Substitutions in a nanobody against a MoaD/ThiS family protein

The target was a MoaD/ThiS family protein from Thermogladius calderae: MRVRVFFVGEAASIFGRRFVDVEFDEEEVELRRLVEKLREFESYRRLEERLNLVWFLVGDLQAAPTTRLRDGDVVTVMPPLYEGG

The starting nanobody, numbered sequentially along its chain, was: QVQLVESGGGLVQAGGSLRLSCAASGSIPSDYRMGWYRQAPGKERELVAAIYSSGVIDYADSVKGRFTISRDNAKNTVYLQMNSLKPEDTAVYYCNFRAFPWGIGPILSTDYWGKGTPVTVSS

All structures and outcomes described here were computed predictions about the binding interface, not measurements.

The first mutant changed the binder's aspartate 31 to asparagine. Asp31, in CDR1, had formed a salt bridge with the target's Arg39. Compared with the starting design, the substitution was predicted to produce far looser binding, and the start remained the working design. The mutant could not be placed reliably on the target. Asparagine keeps the shape of aspartate but not its charge, so the charge was probably what mattered.

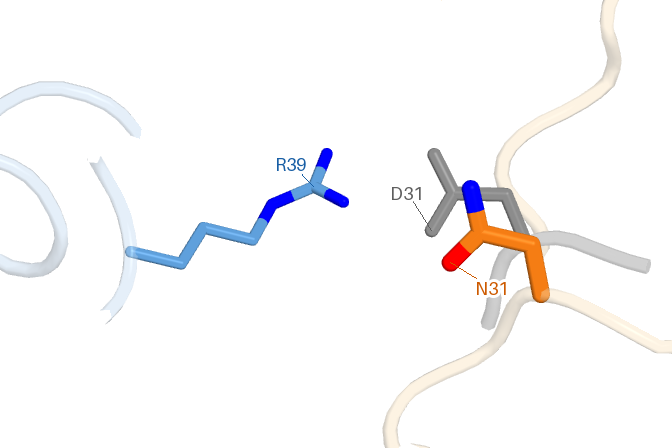
Aspartate 31 to asparagine beside target Arg39, with the old side chain gray, the new one orange and the target blue. Throughout, dashed lines are the polar contacts of just the one model drawn; only those that persist from model to model count as bonds in the text.

In CDR3, the binder's glycine 103, which only grazed target Pro65, was changed to tryptophan. Relative to the working design, this did not appreciably alter the predicted association, and it was not kept. Trp103 found no consistent partner on the target, which may explain why so much added hydrophobic surface earned nothing.

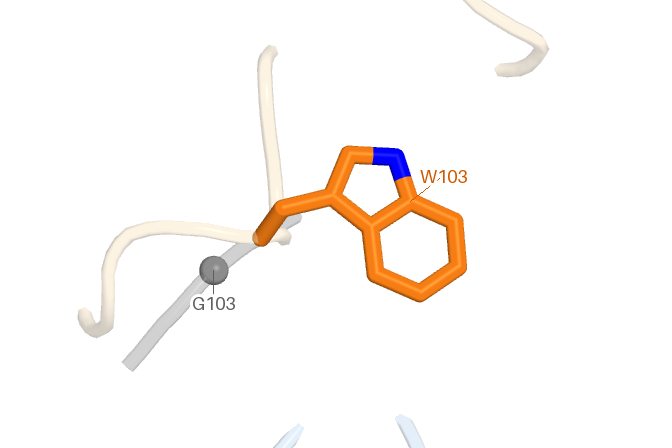
Glycine 103 to tryptophan, with no target residue near enough to be drawn.

The next mutant combined aspartate 58 to tryptophan in CDR2 with leucine 108 to glutamine in CDR3. Asp58 had rested against target Arg45 and formed salt bridges with it and Arg46, while Leu108 had lain against target Leu53. The pair sharply reduced predicted affinity and was dropped. No dependable binding arrangement emerged. Loss of the charge pairing, loss of the hydrophobic contact, or both could have been responsible.

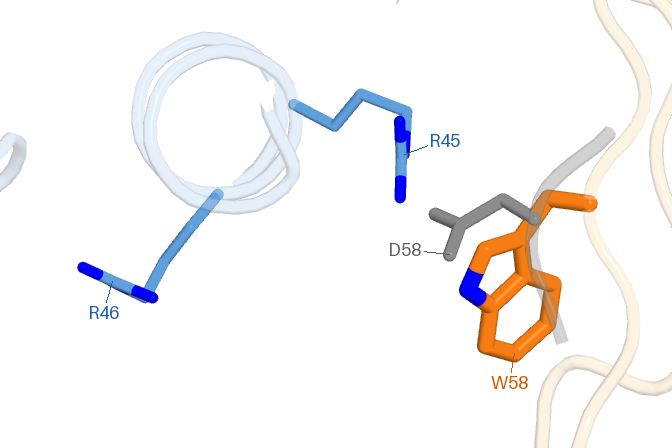
Aspartate 58 to tryptophan, with target Arg45 and Arg46.

Arginine 33 to threonine replaced a CDR1 residue that had formed a salt bridge with target Glu49. The modelling suggested that this greatly loosened binding, so Arg33 stayed. The mutant's position on the target was uncertain. Threonine is short and neutral, and presumably could neither reach the glutamate nor complement its charge.

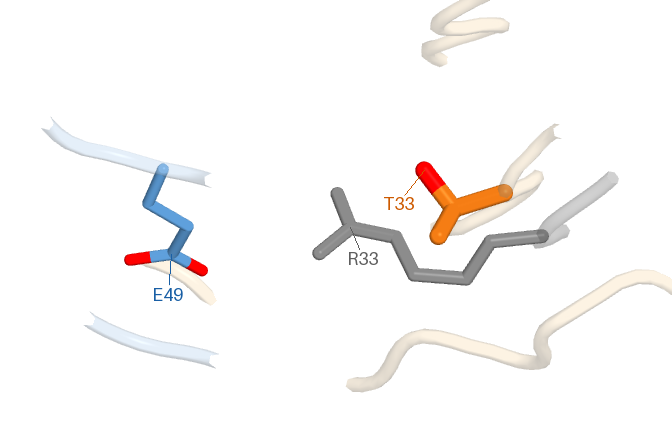
Arginine 33 to threonine, with target Glu49.

Proline 106 to valine altered a CDR3 residue that sat against target Leu53 and Trp55. This mutant was predicted to gain affinity and became the working design. Val106 kept those contacts and added target Val54, while binder Gly105 gained a backbone hydrogen bond with target Phe56. Binder Trp102 also picked up Phe56 and left target Arg32. Valine favors an extended backbone and lacks proline's constraining ring, which probably let the loop pair more fully with the target strand containing Trp55 and Phe56.

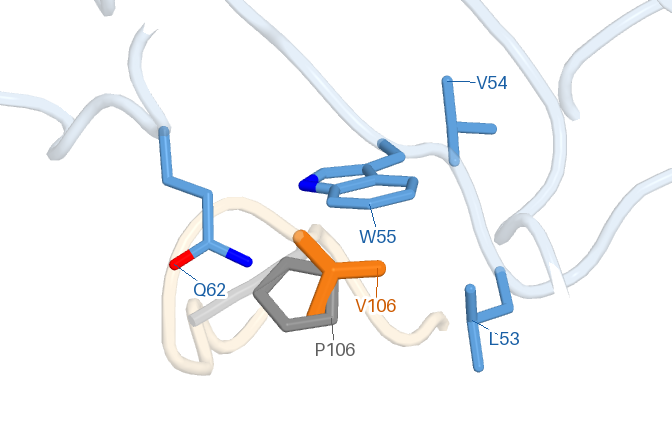
Proline 106 to valine, with target Leu53, Val54, Trp55 and Gln62.

Phenylalanine 100 to tryptophan and serine 109 to phenylalanine were made together in CDR3. Phe100 had leaned on target Arg39, and Ser109 had touched target Asn52 and shared a backbone hydrogen bond with it. The prediction was far worse, and neither substitution was carried forward. The new rings still met the same partners, but the hydrogen bond was gone. Binder Trp102 lost target Leu31, Phe56 and Ala64 and returned to Arg32. Added bulk may have shifted the loop, although neither substitution could be blamed alone.

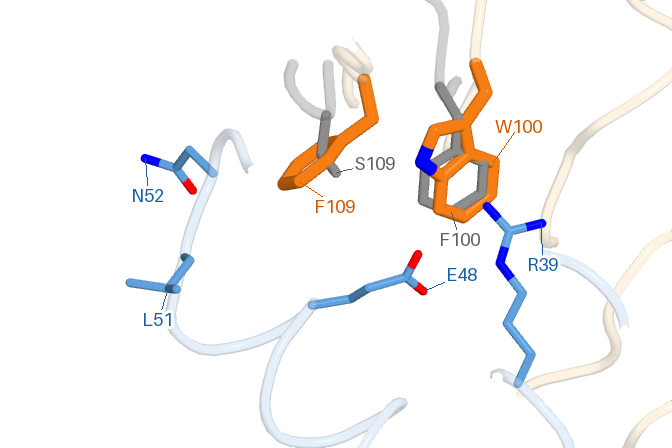
Phenylalanine 100 to tryptophan and serine 109 to phenylalanine, with target Arg39, Glu48, Leu51 and Asn52.

Aspartate 58 to tyrosine was a single substitution at the binder's salt-bridge partner for target Arg45 and Arg46. It produced much looser predicted binding than the working design and was discarded. Tyr58 still lay against Arg45, but the salt bridges disappeared. Elsewhere, binder Ser54 and Phe100 gained target Glu36 and Glu48, respectively, while Trp102 lost target Phe56. Packing alone apparently could not replace a negative charge beside these adjacent arginines.

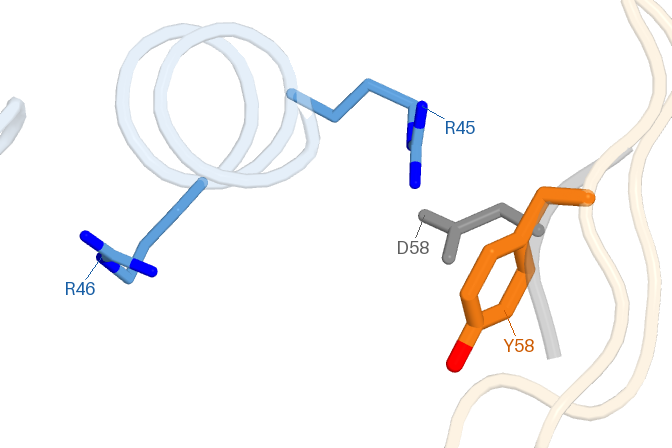
Aspartate 58 to tyrosine, with target Arg45 and Arg46.

Aspartate 31 to glutamine revisited the CDR1 salt bridge with target Arg39. Relative to the working design, it weakened the computed association, and Asp31 was retained. Gln31 formed a hydrogen bond with Arg39, and binder Phe100 gained contact with target Glu48. Taken with the asparagine result, this suggested that a neutral amide was an inadequate stand-in for the carboxylate, even when it reached the arginine.

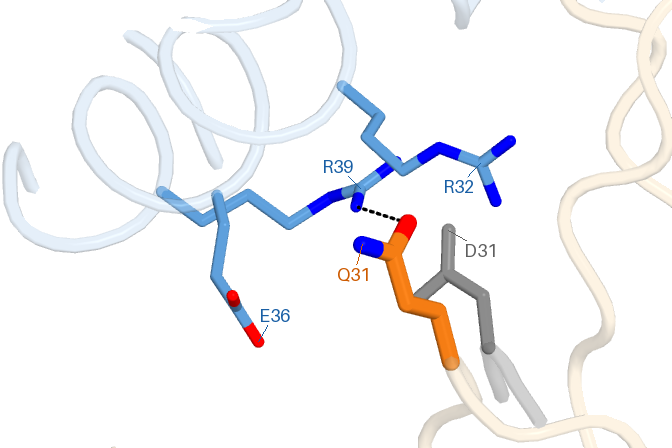
Aspartate 31 to glutamine, with target Arg32, Glu36 and Arg39.

Arginine 33 to glutamate reversed the charge of the binder residue paired with target Glu49. The substitution severely reduced predicted affinity and was not adopted. The modelling settled on no trustworthy complex. Repulsion between the acids was plausible, but neutral threonine had also fared badly, so losing the arginine may have been enough.

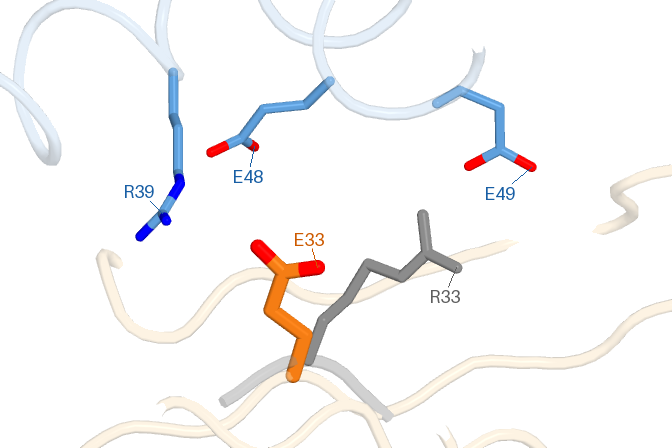
Arginine 33 to glutamate, overlaid on the earlier design's pose, with target Arg39, Glu48 and Glu49.

Phenylalanine 100 to valine put a small branched side chain where the CDR3 ring had rested on target Arg39. The modelling indicated much looser binding, and Phe100 stayed. There was no reliable structure from which to read new contacts. A flat aromatic ring can cover an arginine side chain and attract its positive charge, and valine probably offered too little of either.

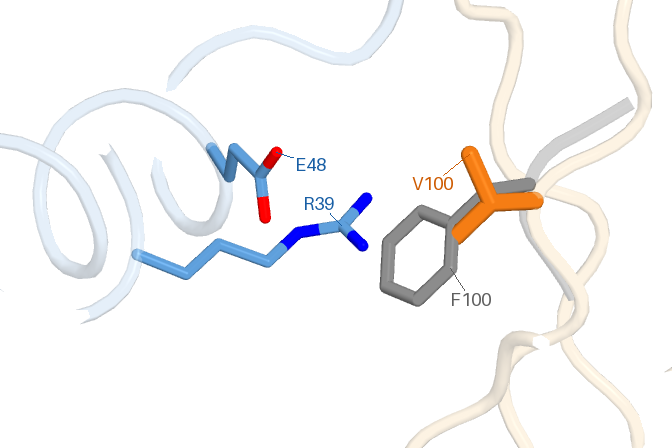
Phenylalanine 100 to valine, with target Arg39 and Glu48.

Isoleucine 104 to threonine changed a CDR3 residue that only brushed target Trp55 and Gln62. The mutant was expected to keep roughly the affinity of the working design, which was left unchanged. Thr104 made the same marginal contacts, suggesting that hydrophobicity counted for little at this position.

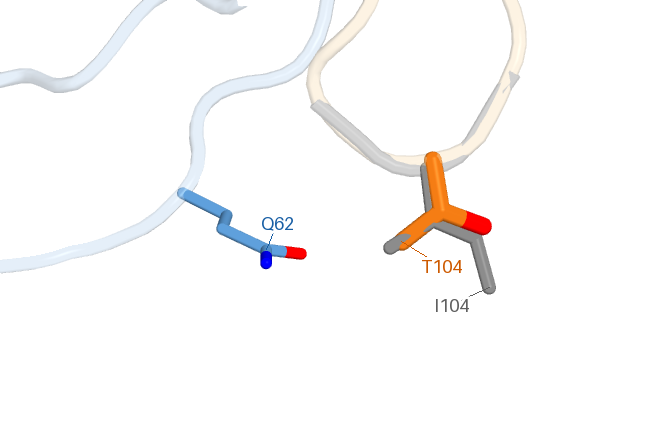
Isoleucine 104 to threonine, with target Gln62.

Tyrosine 52 to arginine replaced a CDR2 ring that lay against target Arg39 and Arg45. The predicted result was far worse, and Tyr52 was kept. No convincing placement of the binder was found. The likely cause was the exchange of an aromatic surface suited to those arginines for a positive charge that would repel them.

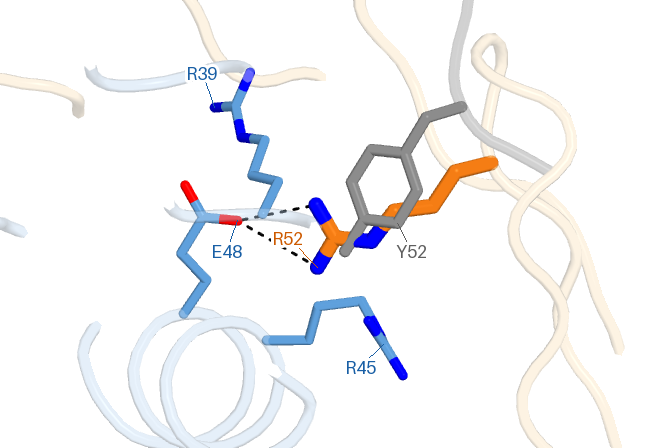
Tyrosine 52 to arginine, with target Arg39, Arg45 and Glu48.

Isoleucine 107 to leucine moved a side-chain branch in CDR3. Ile107 had contacted target Val35 and Phe56 and shared a backbone hydrogen bond with Val54. The substitution produced tighter predicted binding and joined Val106 in the working design. Leu107 kept the hydrogen bond and Phe56 but lost Val35. Binder Trp102 and Val106 lost target Ala64 and Val54, respectively, and binder Asp61 came near the like-charged target Glu42. These contact changes did not explain the improvement.

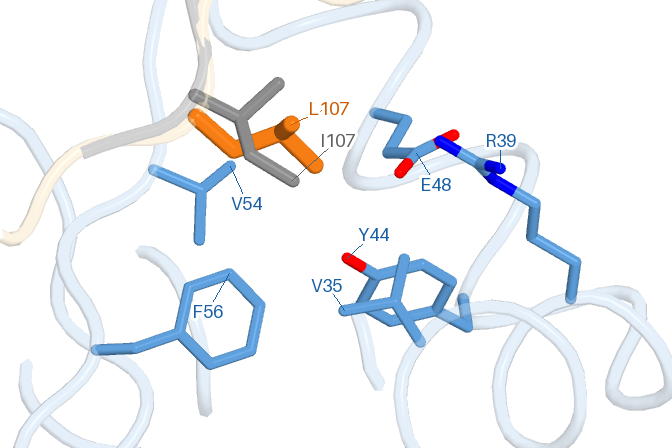
Isoleucine 107 to leucine, with target Val35, Arg39, Tyr44, Glu48, Val54 and Phe56.

Isoleucine 57 to glutamate in CDR2 was paired with serine 109 to phenylalanine in CDR3. Ile57 had scarcely reached target Arg45, and Ser109 had held its backbone hydrogen bond with target Asn52. Together they strengthened the predicted association, and both entered the working design.

Glu57 remained at the fringe of Arg45. Phe109 gave up the hydrogen bond but spread across target Glu48, Leu51, Asn52, Leu53 and Val54. Binder Lys64, in the framework, gained a salt bridge with target Glu42, and binder Arg98 traded its salt bridge with target Glu49 for a hydrogen bond to the backbone of Glu48. The broad packing of the ring may have helped, as may an extra acid near Arg45, but their effects were not separated. Phe109 had touched only Asn52 in the poorly performing mutant with Trp100, so its fit seemed to depend on the surrounding residues.

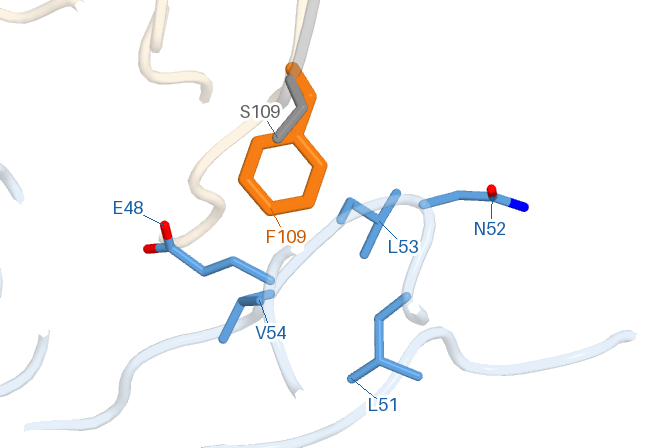
Serine 109 to phenylalanine, with target Glu48, Leu51, Asn52, Leu53 and Val54.

Isoleucine 104 to valine trimmed a binder side chain that now skimmed target Trp55, Gln62 and Ala63. The substitution was essentially neutral for predicted affinity and was not taken up. Val104 touched the same residues just as lightly. As with threonine, the side chain appeared to contribute little.

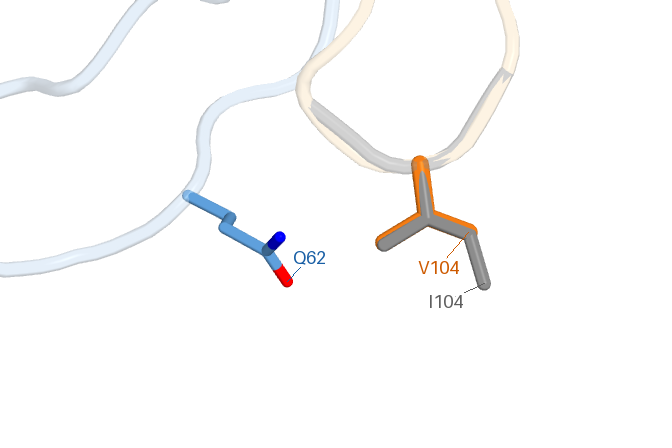
Isoleucine 104 to valine, with target Gln62.

Serine 54 to asparagine in CDR2 came with phenylalanine 100 to histidine in CDR3. Ser54 had sat against target Glu36, and Phe100 against target Arg39. The modelled complex suggested far looser binding, and the pair was set aside. Asn54 hardly met Glu36, while His100 stayed against Arg39 and formed a hydrogen bond with it. Binder Arg98 regained its salt bridge with target Glu49. A smaller, more polar ring or the diminished Glu36 contact could have outweighed these new bonds, but neither substitution was tested alone.

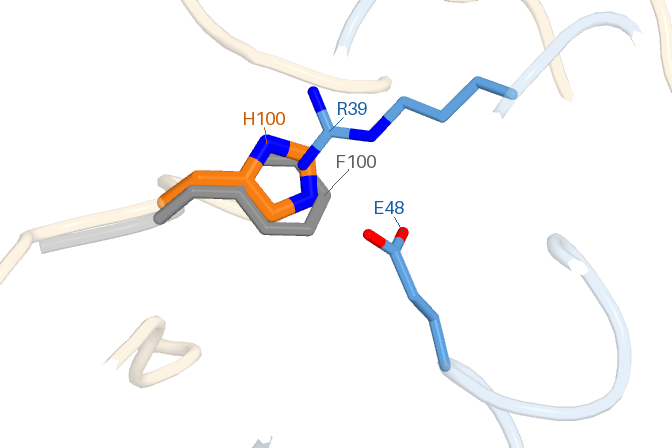
Phenylalanine 100 to histidine, with target Arg39 and Glu48.

Arginine 98 to tyrosine replaced the CDR3 residue that was hydrogen-bonded to the backbone of target Glu48. The mutant was predicted to lose a great deal of affinity, so Arg98 remained. Tyr98 made no lasting target contact. In the binder's framework, Tyr37 stopped packing against target Glu49, and Lys64 lost its salt bridge with target Glu42. Binder Asp61 drew away from Glu42, but binder Arg33 and Asp58 came near like charges on target Arg46 and Glu49, respectively. Arg98 therefore seemed to help keep the surrounding charges aligned.

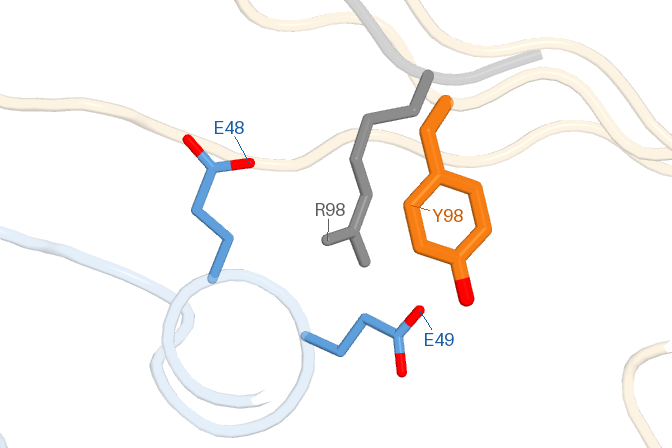
Arginine 98 to tyrosine, with target Glu48 and Glu49.

Aspartate 58 to proline was combined with isoleucine 104 to methionine. In the binder, Asp58 had paired with target Arg45 and Arg46, and Ile104 had lightly touched target Trp55, Gln62 and Ala63. The prediction was worse, and the working design stood. Pro58 lay against Arg45 without the salt bridges, and Met104 stayed peripheral. Binder Tyr37 lost its packing with target Glu49, and binder Asp61 and Lys64 parted from target Glu42. Earlier results at both positions made the missing aspartate the likelier cause, though this mutant did not isolate it.

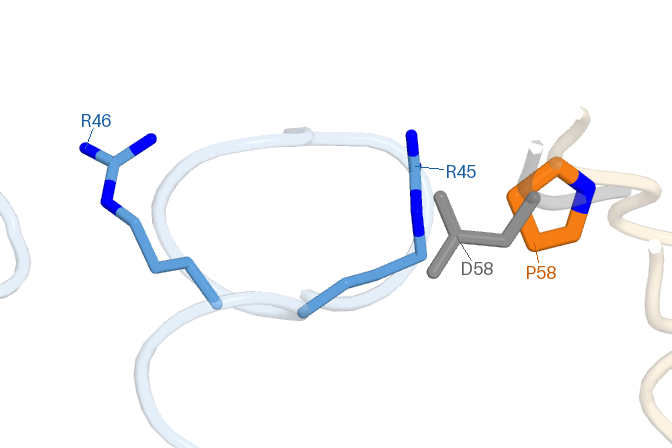
Aspartate 58 to proline, with target Arg45 and Arg46.

The best design overall carried isoleucine 57 to glutamate, proline 106 to valine, isoleucine 107 to leucine and serine 109 to phenylalanine. It was predicted to bind far better than the start, with a confidently modelled interface. Its sequence was: QVQLVESGGGLVQAGGSLRLSCAASGSIPSDYRMGWYRQAPGKERELVAAIYSSGVEDYADSVKGRFTISRDNAKNTVYLQMNSLKPEDTAVYYCNFRAFPWGIGVLLFTDYWGKGTPVTVSS

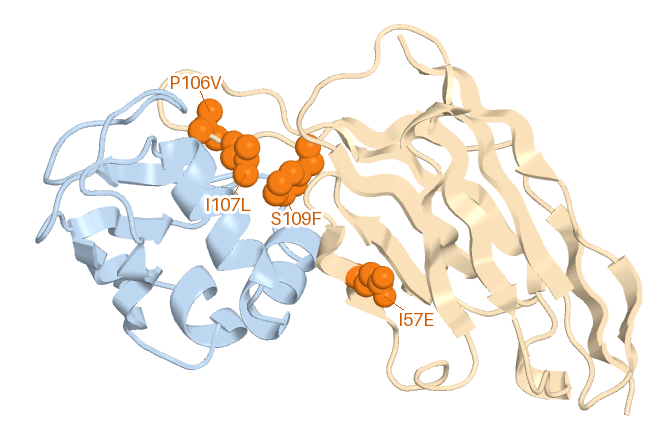
The whole final complex, with the target pale blue, the binder pale orange and side chains that differ from the start as orange spheres.

Against the target's charged helical surface, the predictions favored complementary charges supported by aromatic rings. The binder did best with Asp31 facing target Arg39, Asp58 facing target Arg45 and Arg46, Arg33 facing target Glu49, and Arg98 reaching the backbone of target Glu48. Binder Tyr52 and Phe100 supplied the rings against the target's arginines. Every mutant that replaced one of these residues fared worse, which argued against neutralizing or reversing those charges, putting a positive charge at position 52, or resizing Phe100.

Along the target's stretch from Leu51 to Phe56, the predictions favored a hydrophobic CDR3 able to pair backbone to backbone. That meant valine over proline at binder position 106 and leucine over isoleucine at 107, with Trp102 and Leu108 packed alongside. Phe109 and Glu57 were supported only as a pair. The substitutions tried alone at binder positions 103 and 104 made little predicted difference, so those sites appeared to offer latitude but little to gain.